The starting design is a nanobody set against an alkyl sulfatase C-terminal domain-containing protein from Methanomicrobia.

Starting design: DVQLVESGGGLVQPGGSLRLSCAASESSIGDQFNAWYRQGPGEQRELVAVIWLSDVILYADSVKGRFTISRDNAKNMVYLLMSNLRPEDTAVYYCNRDLNNPWGQGTQVTVSS

Target: MKITPGGFGAIDDHFVPFMPISDLLRIMAVRLNATKSLDKDMIVALSLTDMKNRAEPSDYSLHIRTGILEALPKEAETAEFTVATDSLVWKNLGLGKLDPHEAVEKGEVTITGGEPEAFYEFLGLFN

Folding the sequences together gives this model.
């Protein structure tokens, strides 16, 4: 997902840490590309490593089906792969401020149960 | 297409107050958040206040305690109440509600004696 400077690129980096995860996920749901995702039916598990043992959810089930993203604050029962990352890294990825290839190469994102290519394809479904 | 129209700016003395309004010129679709930005002379546009769909509100440190963002969903309006205005608040103020929405013309706020 890529955000151009004229649209949402004006969310200053110092605001990003304070954005609720729920609002980021709503932004991602709105930005899901309908054409690219219409034939998809997949579940991705998201684990936010810095949010363990907090009042807020640390685990999300991200279900894409027929052009719609349903994000639920629960562990996915079945998933094609798991994305483990810090919540700030996830927000920067969802806002298009961070290249997912770089994030994986630097060890900021860990993919288990699948290959990094599946993660890049997943994020590529978002505008 | 859909445009956001800012209004309520003007010339005001230091310590004064203004309320800015943000209206859609037509039916709005795809609201993701509600935010106010400003751009001072020779400066880059900066985020001043945001109210997320979750109703969480964030302010830039420079305006915290002086500015209040609010929205009226029934009227499809977003407001910025600015109090205790300072010369450094002089800027063109813009609202935005969508990641890809183009910027409007803005509304000029000038704080001067």
């Amino acid at each position: 997902m890529k955000i151009t400077p004229g649209g949402f690129g004006a969310i200053d980096d110092h605001f990003v840490p304070f954005m609720p995860i729920s609002d980021l996920l709503r932004i991602m749901a709105v930005r899901l590309n309908a054409t690219k995702s219409l034939d998809k039916d997949m579940i991705v598990a998201l684990s936010l490593t810095d949010m363990k043992n907090r009042a807020e959810p640390s685990d999300y089930s991200l279900h894409i089906r027929t052009g719609i993203l349903e994000a639920l604050p629960k562990e996915a029962e079945t998933a094609e792969f798991t994305v483990a990352t810090d919540s700030l890294v996830w927000k920067n990825l969802g806002l298009g401020k961070l290249d997912p290839h770089e994030a994986v190469e630097k060890g900021e994102v860990t993919i288990t149960g699948g290959e990094p290519e599946a993660f890049y394809e997943f994020l590529g479904l978002f505008n | 297409d859909v445009q956001l129209v800012e209004s309520g700016g003007g010339l005001v003395q230091p310590g004064g107050s203004l309320r800015l309004s943000c209206a859609a010129s037509e039916s709005s679709i795809g609201d993701q958040f509600n935010a106010w930005y400003r751009q001072g002379p020779g400066e880059q546009r900066e985020l001043v206040a945001v109210i997320w769909l979750s109703d969480v509100i964030l302010y830039a440190d420079s305006v915290k305690g002086r500015f209040t963002i609010s929205r009226d969903n029934a009227k499809n309006m977003v407001y910025l109440l600015m109090s205790n205005l300072r010369p450094e608040d002089t800027a063109v103020y813009y609202c935005n509600r969508d990641l890809n929405n183009p910027w409007g013309q803005g509304t000029q706020v000038t704080v001067s004696s």

All structures and binding effects here are computed, not measured. Numbering is sequential along each chain, not by an antibody scheme, and residues are the binder's unless marked as the target's.

CDR2 supplies much of the interface. Trp52 lies against target Ile11, Met19, Pro20 and Asp23, while Leu53 and Ser54 hydrogen-bond to that aspartate. Leu47 and Leu58 meet target Phe15, Gln32 in CDR1 reaches target Val30, and Leu99 in CDR3 rests on target Ile27.

## Round 1: Ser54→Pro

Ser54 bonds to target Asp23 through both backbone and side chain. Proline here is predicted to destabilize the complex, and no reliable pose emerges. It lacks both an amide hydrogen and a hydroxyl, so it probably forfeits those bonds.

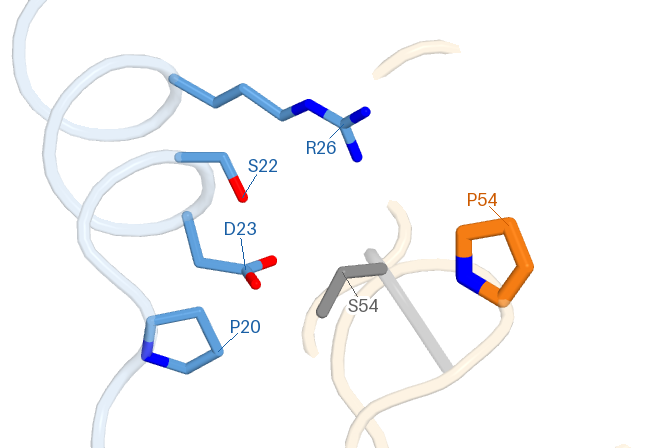
Ser54→Pro overlaid on the earlier pose near target Pro20, Asp23 and Arg26, with the old side chain gray, the new one orange and target residues blue. Throughout, dashed lines are the polar contacts of just the one model drawn; the description keeps to bonds found in a majority of the models.

## Round 2: Asn101→Asp

Asn101, in CDR3, has no lasting target contact. With aspartate, the design is about as likely to bind, by the model, and the starting design stays. The pose shifts, but Asp101 also finds no steady partner, which may be why its charge matters little.

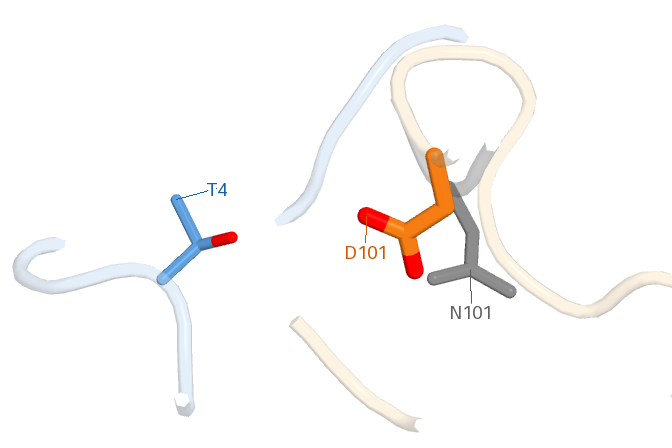
Asn101→Asp near target Thr4, with the old binder overlaid on the new pose.

## Round 3: Phe33→Met

Phe33, in CDR1, makes no consistent contact with the target. Methionine leaves the design less likely to bind, by the model, and its placement uncertain. The contacts do not explain this.

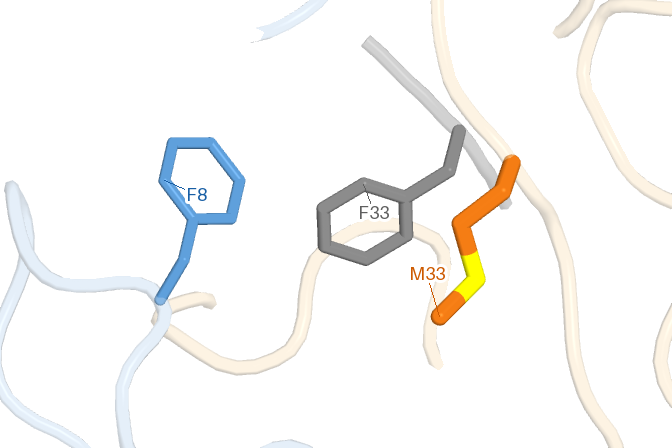
Phe33→Met near target Phe8.

## Round 4: Phe33→Tyr, Ser54→Arg, Leu99→Arg

Phe33 has no steady partner, Ser54 bonds to target Asp23, and Leu99 touches target Ile27. Together the changes are predicted to destabilize the complex. No dependable pose results; arginine may be too bulky for the serine's site, but no single change can be blamed.

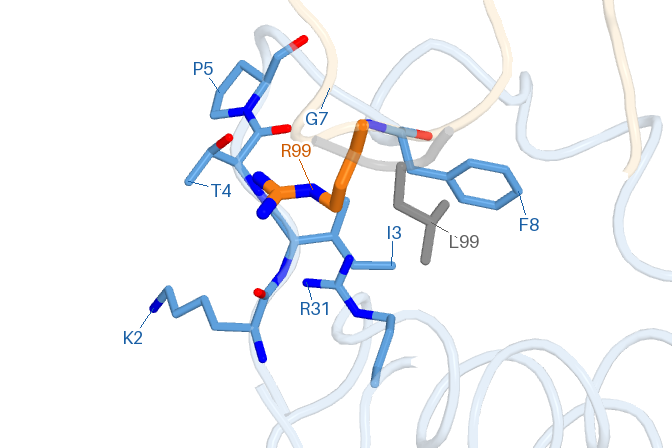
Leu99→Arg overlaid on the earlier pose near target Ile3, Phe8 and Arg31.

## Round 5: Ser54→Gly

Glycine removes the hydroxyl that Ser54 offers target Asp23. By the model, binding becomes less likely, and the pose is unresolved. Since glycine keeps its amide hydrogen, this and the proline result suggest that the hydroxyl itself matters, though added flexibility could contribute.

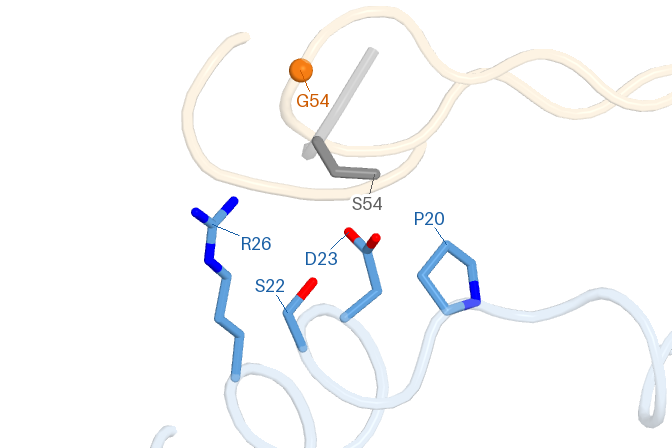
Ser54→Gly overlaid on the earlier pose near target Pro20, Asp23 and Arg26.

## Round 6: Asp31→Glu, Trp52→Phe, Leu53→Phe

Asp31 has no steady contact, Trp52 covers target Ile11, Met19, Pro20 and Asp23, and Leu53 meets target Asp23 and Arg26. The combination is predicted to stabilize the complex greatly and becomes the best design so far.

The pose shifts, both phenylalanines keep their predecessors' partners, and Glu31 gains a backbone hydrogen bond with target Arg26. A smaller ring at 52 may fit the nonpolar patch better, and a flat ring at 53 may suit the arginine, but the three effects cannot be separated.

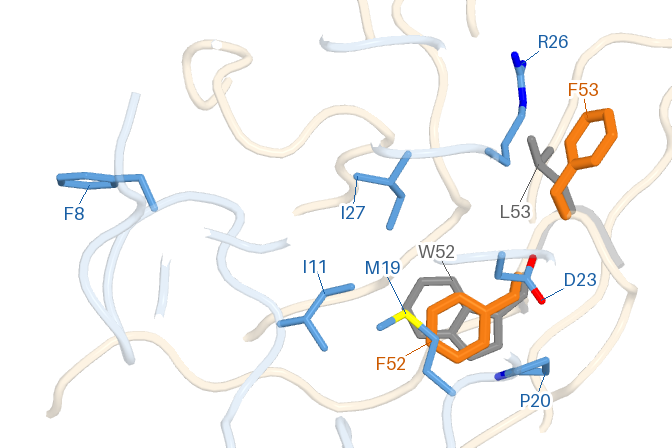
Trp52→Phe and Leu53→Phe near target Ile11, Met19, Pro20, Asp23 and Arg26.

## Round 7: Val56→Ile

Val56, in CDR2, leans on target Pro20. The larger isoleucine is predicted to destabilize the complex. It keeps that contact, while Leu47 gains one with target Asp12 and Trp103 with target Gly7, so the contacts offer no clear reason.

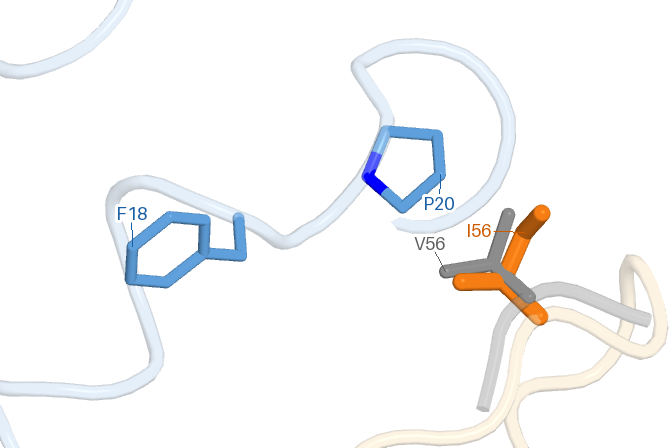
Val56→Ile beside target Phe18 and Pro20.

## Round 8: Glu31→Asp, Phe53→Ile, Tyr59→Phe

Glu31 bonds to target Arg26, Phe53 engages target Asp23 and Arg26, and Tyr59 in CDR2 grazes target Phe15. This variant is less likely to bind, by the model.

Ile53 keeps both partners, but Asp31 and Phe59 have no steady ones. As the pose shifts, Gln32 leaves target Val30 and Phe33 trades target Ile11 for Phe15. Losing the Glu31 bond or the ring at 53 may contribute, though neither is tested alone here.

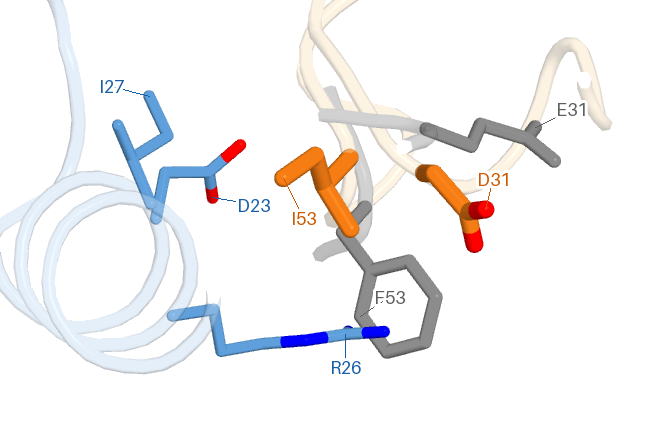
Phe53→Ile and Glu31→Asp near target Asp23, Arg26 and Ile27.

## Round 9: Asp98→Ser

Asp98, in CDR3, has no persistent target contact. Serine is predicted to stabilize the complex and is carried forward with the round 6 changes.

Ser98 brushes target Gly9, Asn96 now packs against that glycine, and Trp103 reaches target Gly7. A small, neutral side chain plausibly lets CDR3 approach this glycine-rich loop without burying a charge.

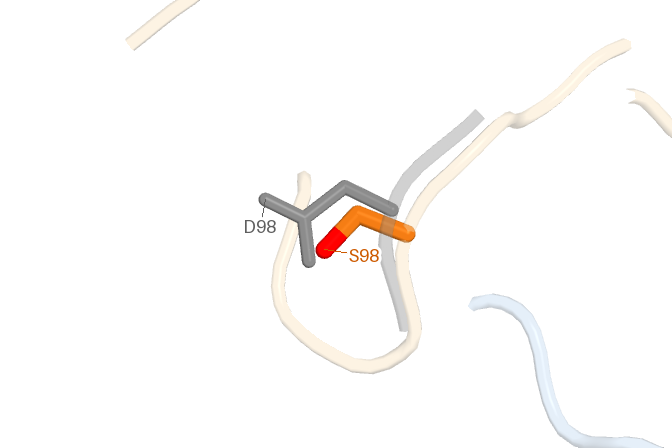
Asp98→Ser, with no target residue close enough to draw.

## Round 10: Pro102→Ile

Pro102, in CDR3, only skims target Phe8. With isoleucine, the model finds binding less likely.

Ile102 has no steady contact, and the pose moves. Glu31 gains a salt bridge with target Arg26 and Phe33 meets target Phe15 and Met19, but Gln32 loses target Ile27, Val30 and Arg31. Proline's rigid ring may help set the binder's orientation.

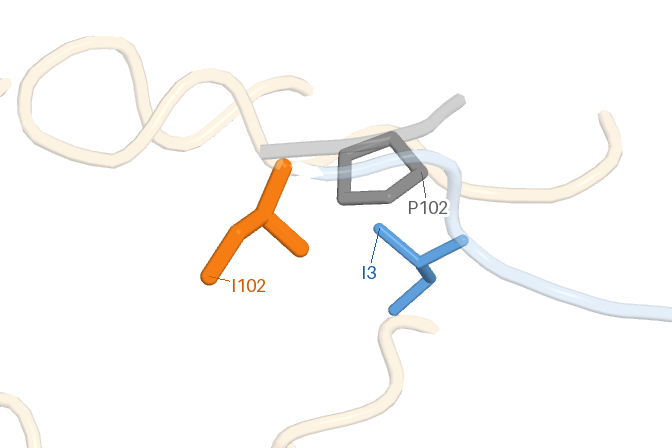
Pro102→Ile near target Ile3, with the old binder overlaid on the new pose.

## Round 11: Pro102→Thr

Polar threonine replaces the same proline at the edge of target Phe8. The change is predicted to destabilize the complex.

Thr102 finds no lasting partner, and the shifted pose again gives Phe33 new contacts while costing Gln32 the same packing. Similar results from polar and nonpolar replacements point to backbone shape as proline's likely contribution.

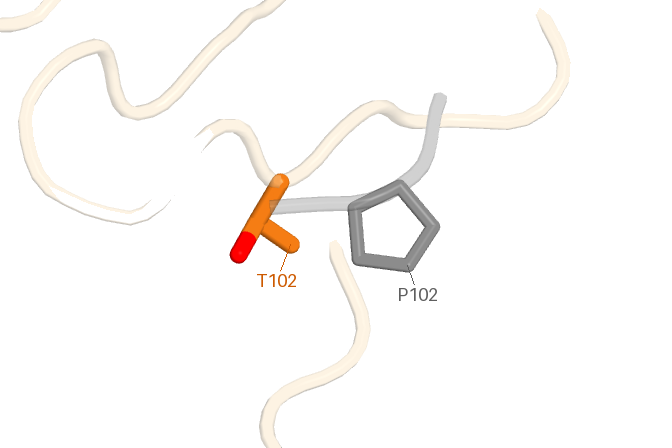
Pro102→Thr, with the old binder overlaid on the new pose and no target residue near enough to draw.

## Round 12: Leu99→Gly

Leu99 now sits against target Ala10 and Arg31. Removing its side chain makes the design far less likely to bind, by the model.

Gly99 only grazes target Phe8, Gly9 and Ala10. In the altered pose, Gln32 loses target Val30 and Arg31, and Tyr37 loses target Gly9. Leucine probably anchors CDR3 by filling space between the target's loop and helix.

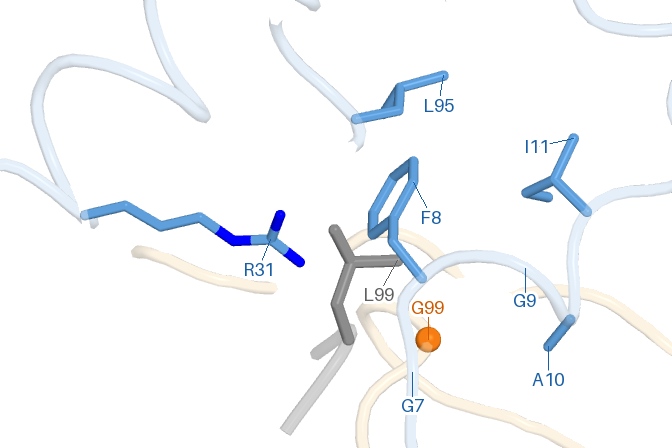
Leu99→Gly near target Phe8, Gly9, Ala10 and Arg31.

## Round 13: Phe53→Glu

Phe53 lies against target Arg26 and makes a backbone hydrogen bond to target Asp23. Glutamate is predicted to destabilize the complex severely, and no trustworthy pose remains. Although it could pair with the arginine, it removes the ring's packing surface and may be repelled by the aspartate.

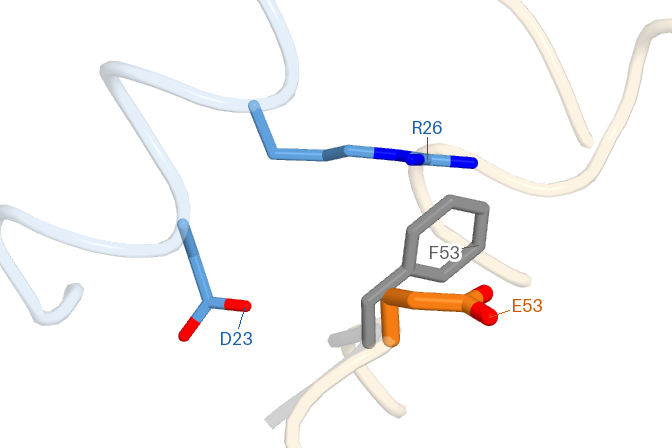
Phe53→Glu overlaid on the earlier pose beside target Asp23 and Arg26.

## Round 14: Gln32→Ile

Gln32 stretches across the target's helical Ile27, Val30 and Arg31. Isoleucine makes binding less likely, by the model. It keeps the first two contacts, but both it and Leu99 lose target Arg31, while Leu99 gains target Ile11. Glutamine's longer reach seems more useful here than added hydrophobicity.

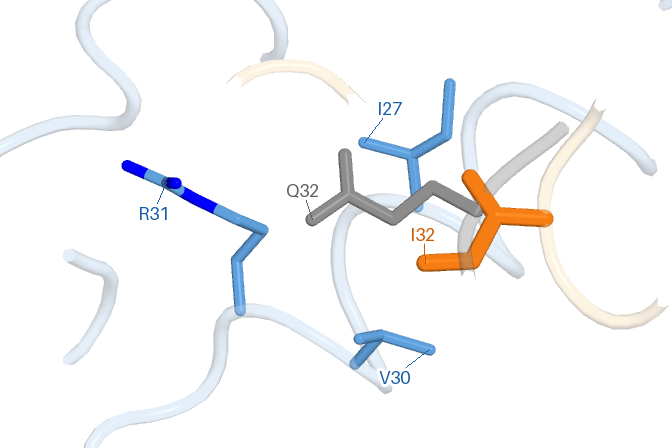
Gln32→Ile beside target Ile27, Val30 and Arg31.

## Round 15: Asn101→Leu

Asn101 now makes glancing contact with target Phe8. Leucine is predicted to stabilize the complex and joins the best design so far.

Leu101 forms a backbone-to-backbone hydrogen bond with target Gly9, and Asn100 bonds to target Arg31, although Tyr37 loses its contact with the glycine. Because its own bond uses the main chain, leucine may act by favoring a suitable loop shape, something aspartate apparently does not do in the starting design.

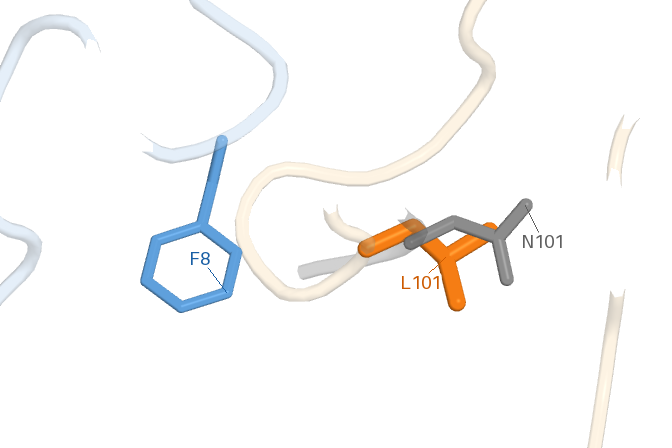
Asn101→Leu near target Phe8.

## Round 16: Glu31→Trp

Glu31, in CDR1, at this point only brushes target Arg26 and Val30. By the model, the tryptophan variant is less likely to bind. Trp31 makes a backbone hydrogen bond with target Arg26, but Gln32 and Asn100 both lose target Arg31, perhaps because the bulky ring disturbs the neighboring fit.

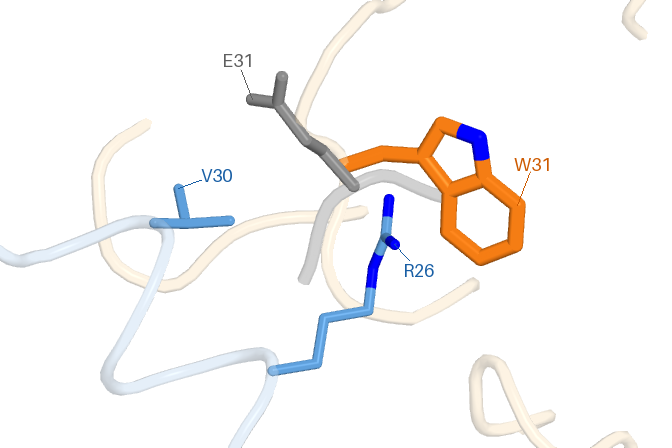
Glu31→Trp near target Arg26 and Val30.

## What the target wants

The best design overall comes from round 15 and carries Asp31→Glu, Trp52→Phe, Leu53→Phe, Asp98→Ser and Asn101→Leu. By the model, it is far more likely to bind than the start, and its interface is predicted with confidence.

Final design: DVQLVESGGGLVQPGGSLRLSCAASESSIGEQFNAWYRQGPGEQRELVAVIFFSDVILYADSVKGRFTISRDNAKNMVYLLMSNLRPEDTAVYYCNRSLNLPWGQGTQVTVSS

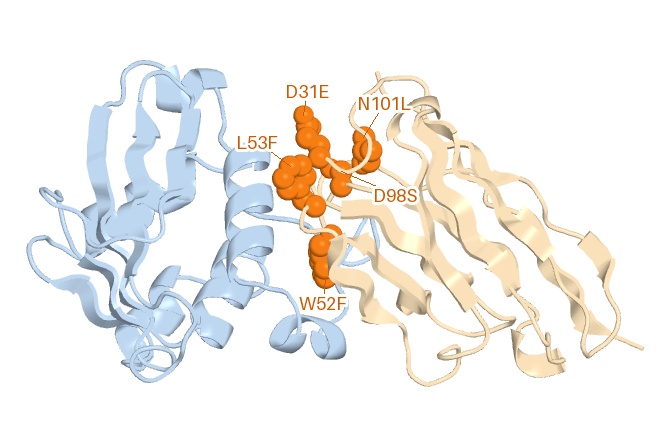
The final complex, with the target pale blue, the binder pale orange and side chains that differ from the start as orange spheres.

The predictions favor a CDR2 built around target Asp23, with a small hydroxyl side chain at 54. Phenylalanines at 52 and 53, favored as a set with Glu31, cover target Ile11, Met19, Pro20 and Arg26. Aliphatic side chains at 47, 50, 56 and 58 meet target Phe15, Phe18 and Pro20.

Around target Arg31, the predictions favor the reach of Gln32, the nonpolar bulk of Leu99 and a hydrogen bond from Asn100. Along the target's glycine-rich loop, they favor small, neutral Ser98 and nonpolar Leu101, whose backbones bond to target Gly9, followed by rigid Pro102 and aromatic Trp103.

They disfavor, above all, glutamate at 53 and glycine at 99. The tested replacements of Ser54 and Pro102 also fare worse, as do isoleucine at 32 or 56, methionine at 33 and tryptophan at 31.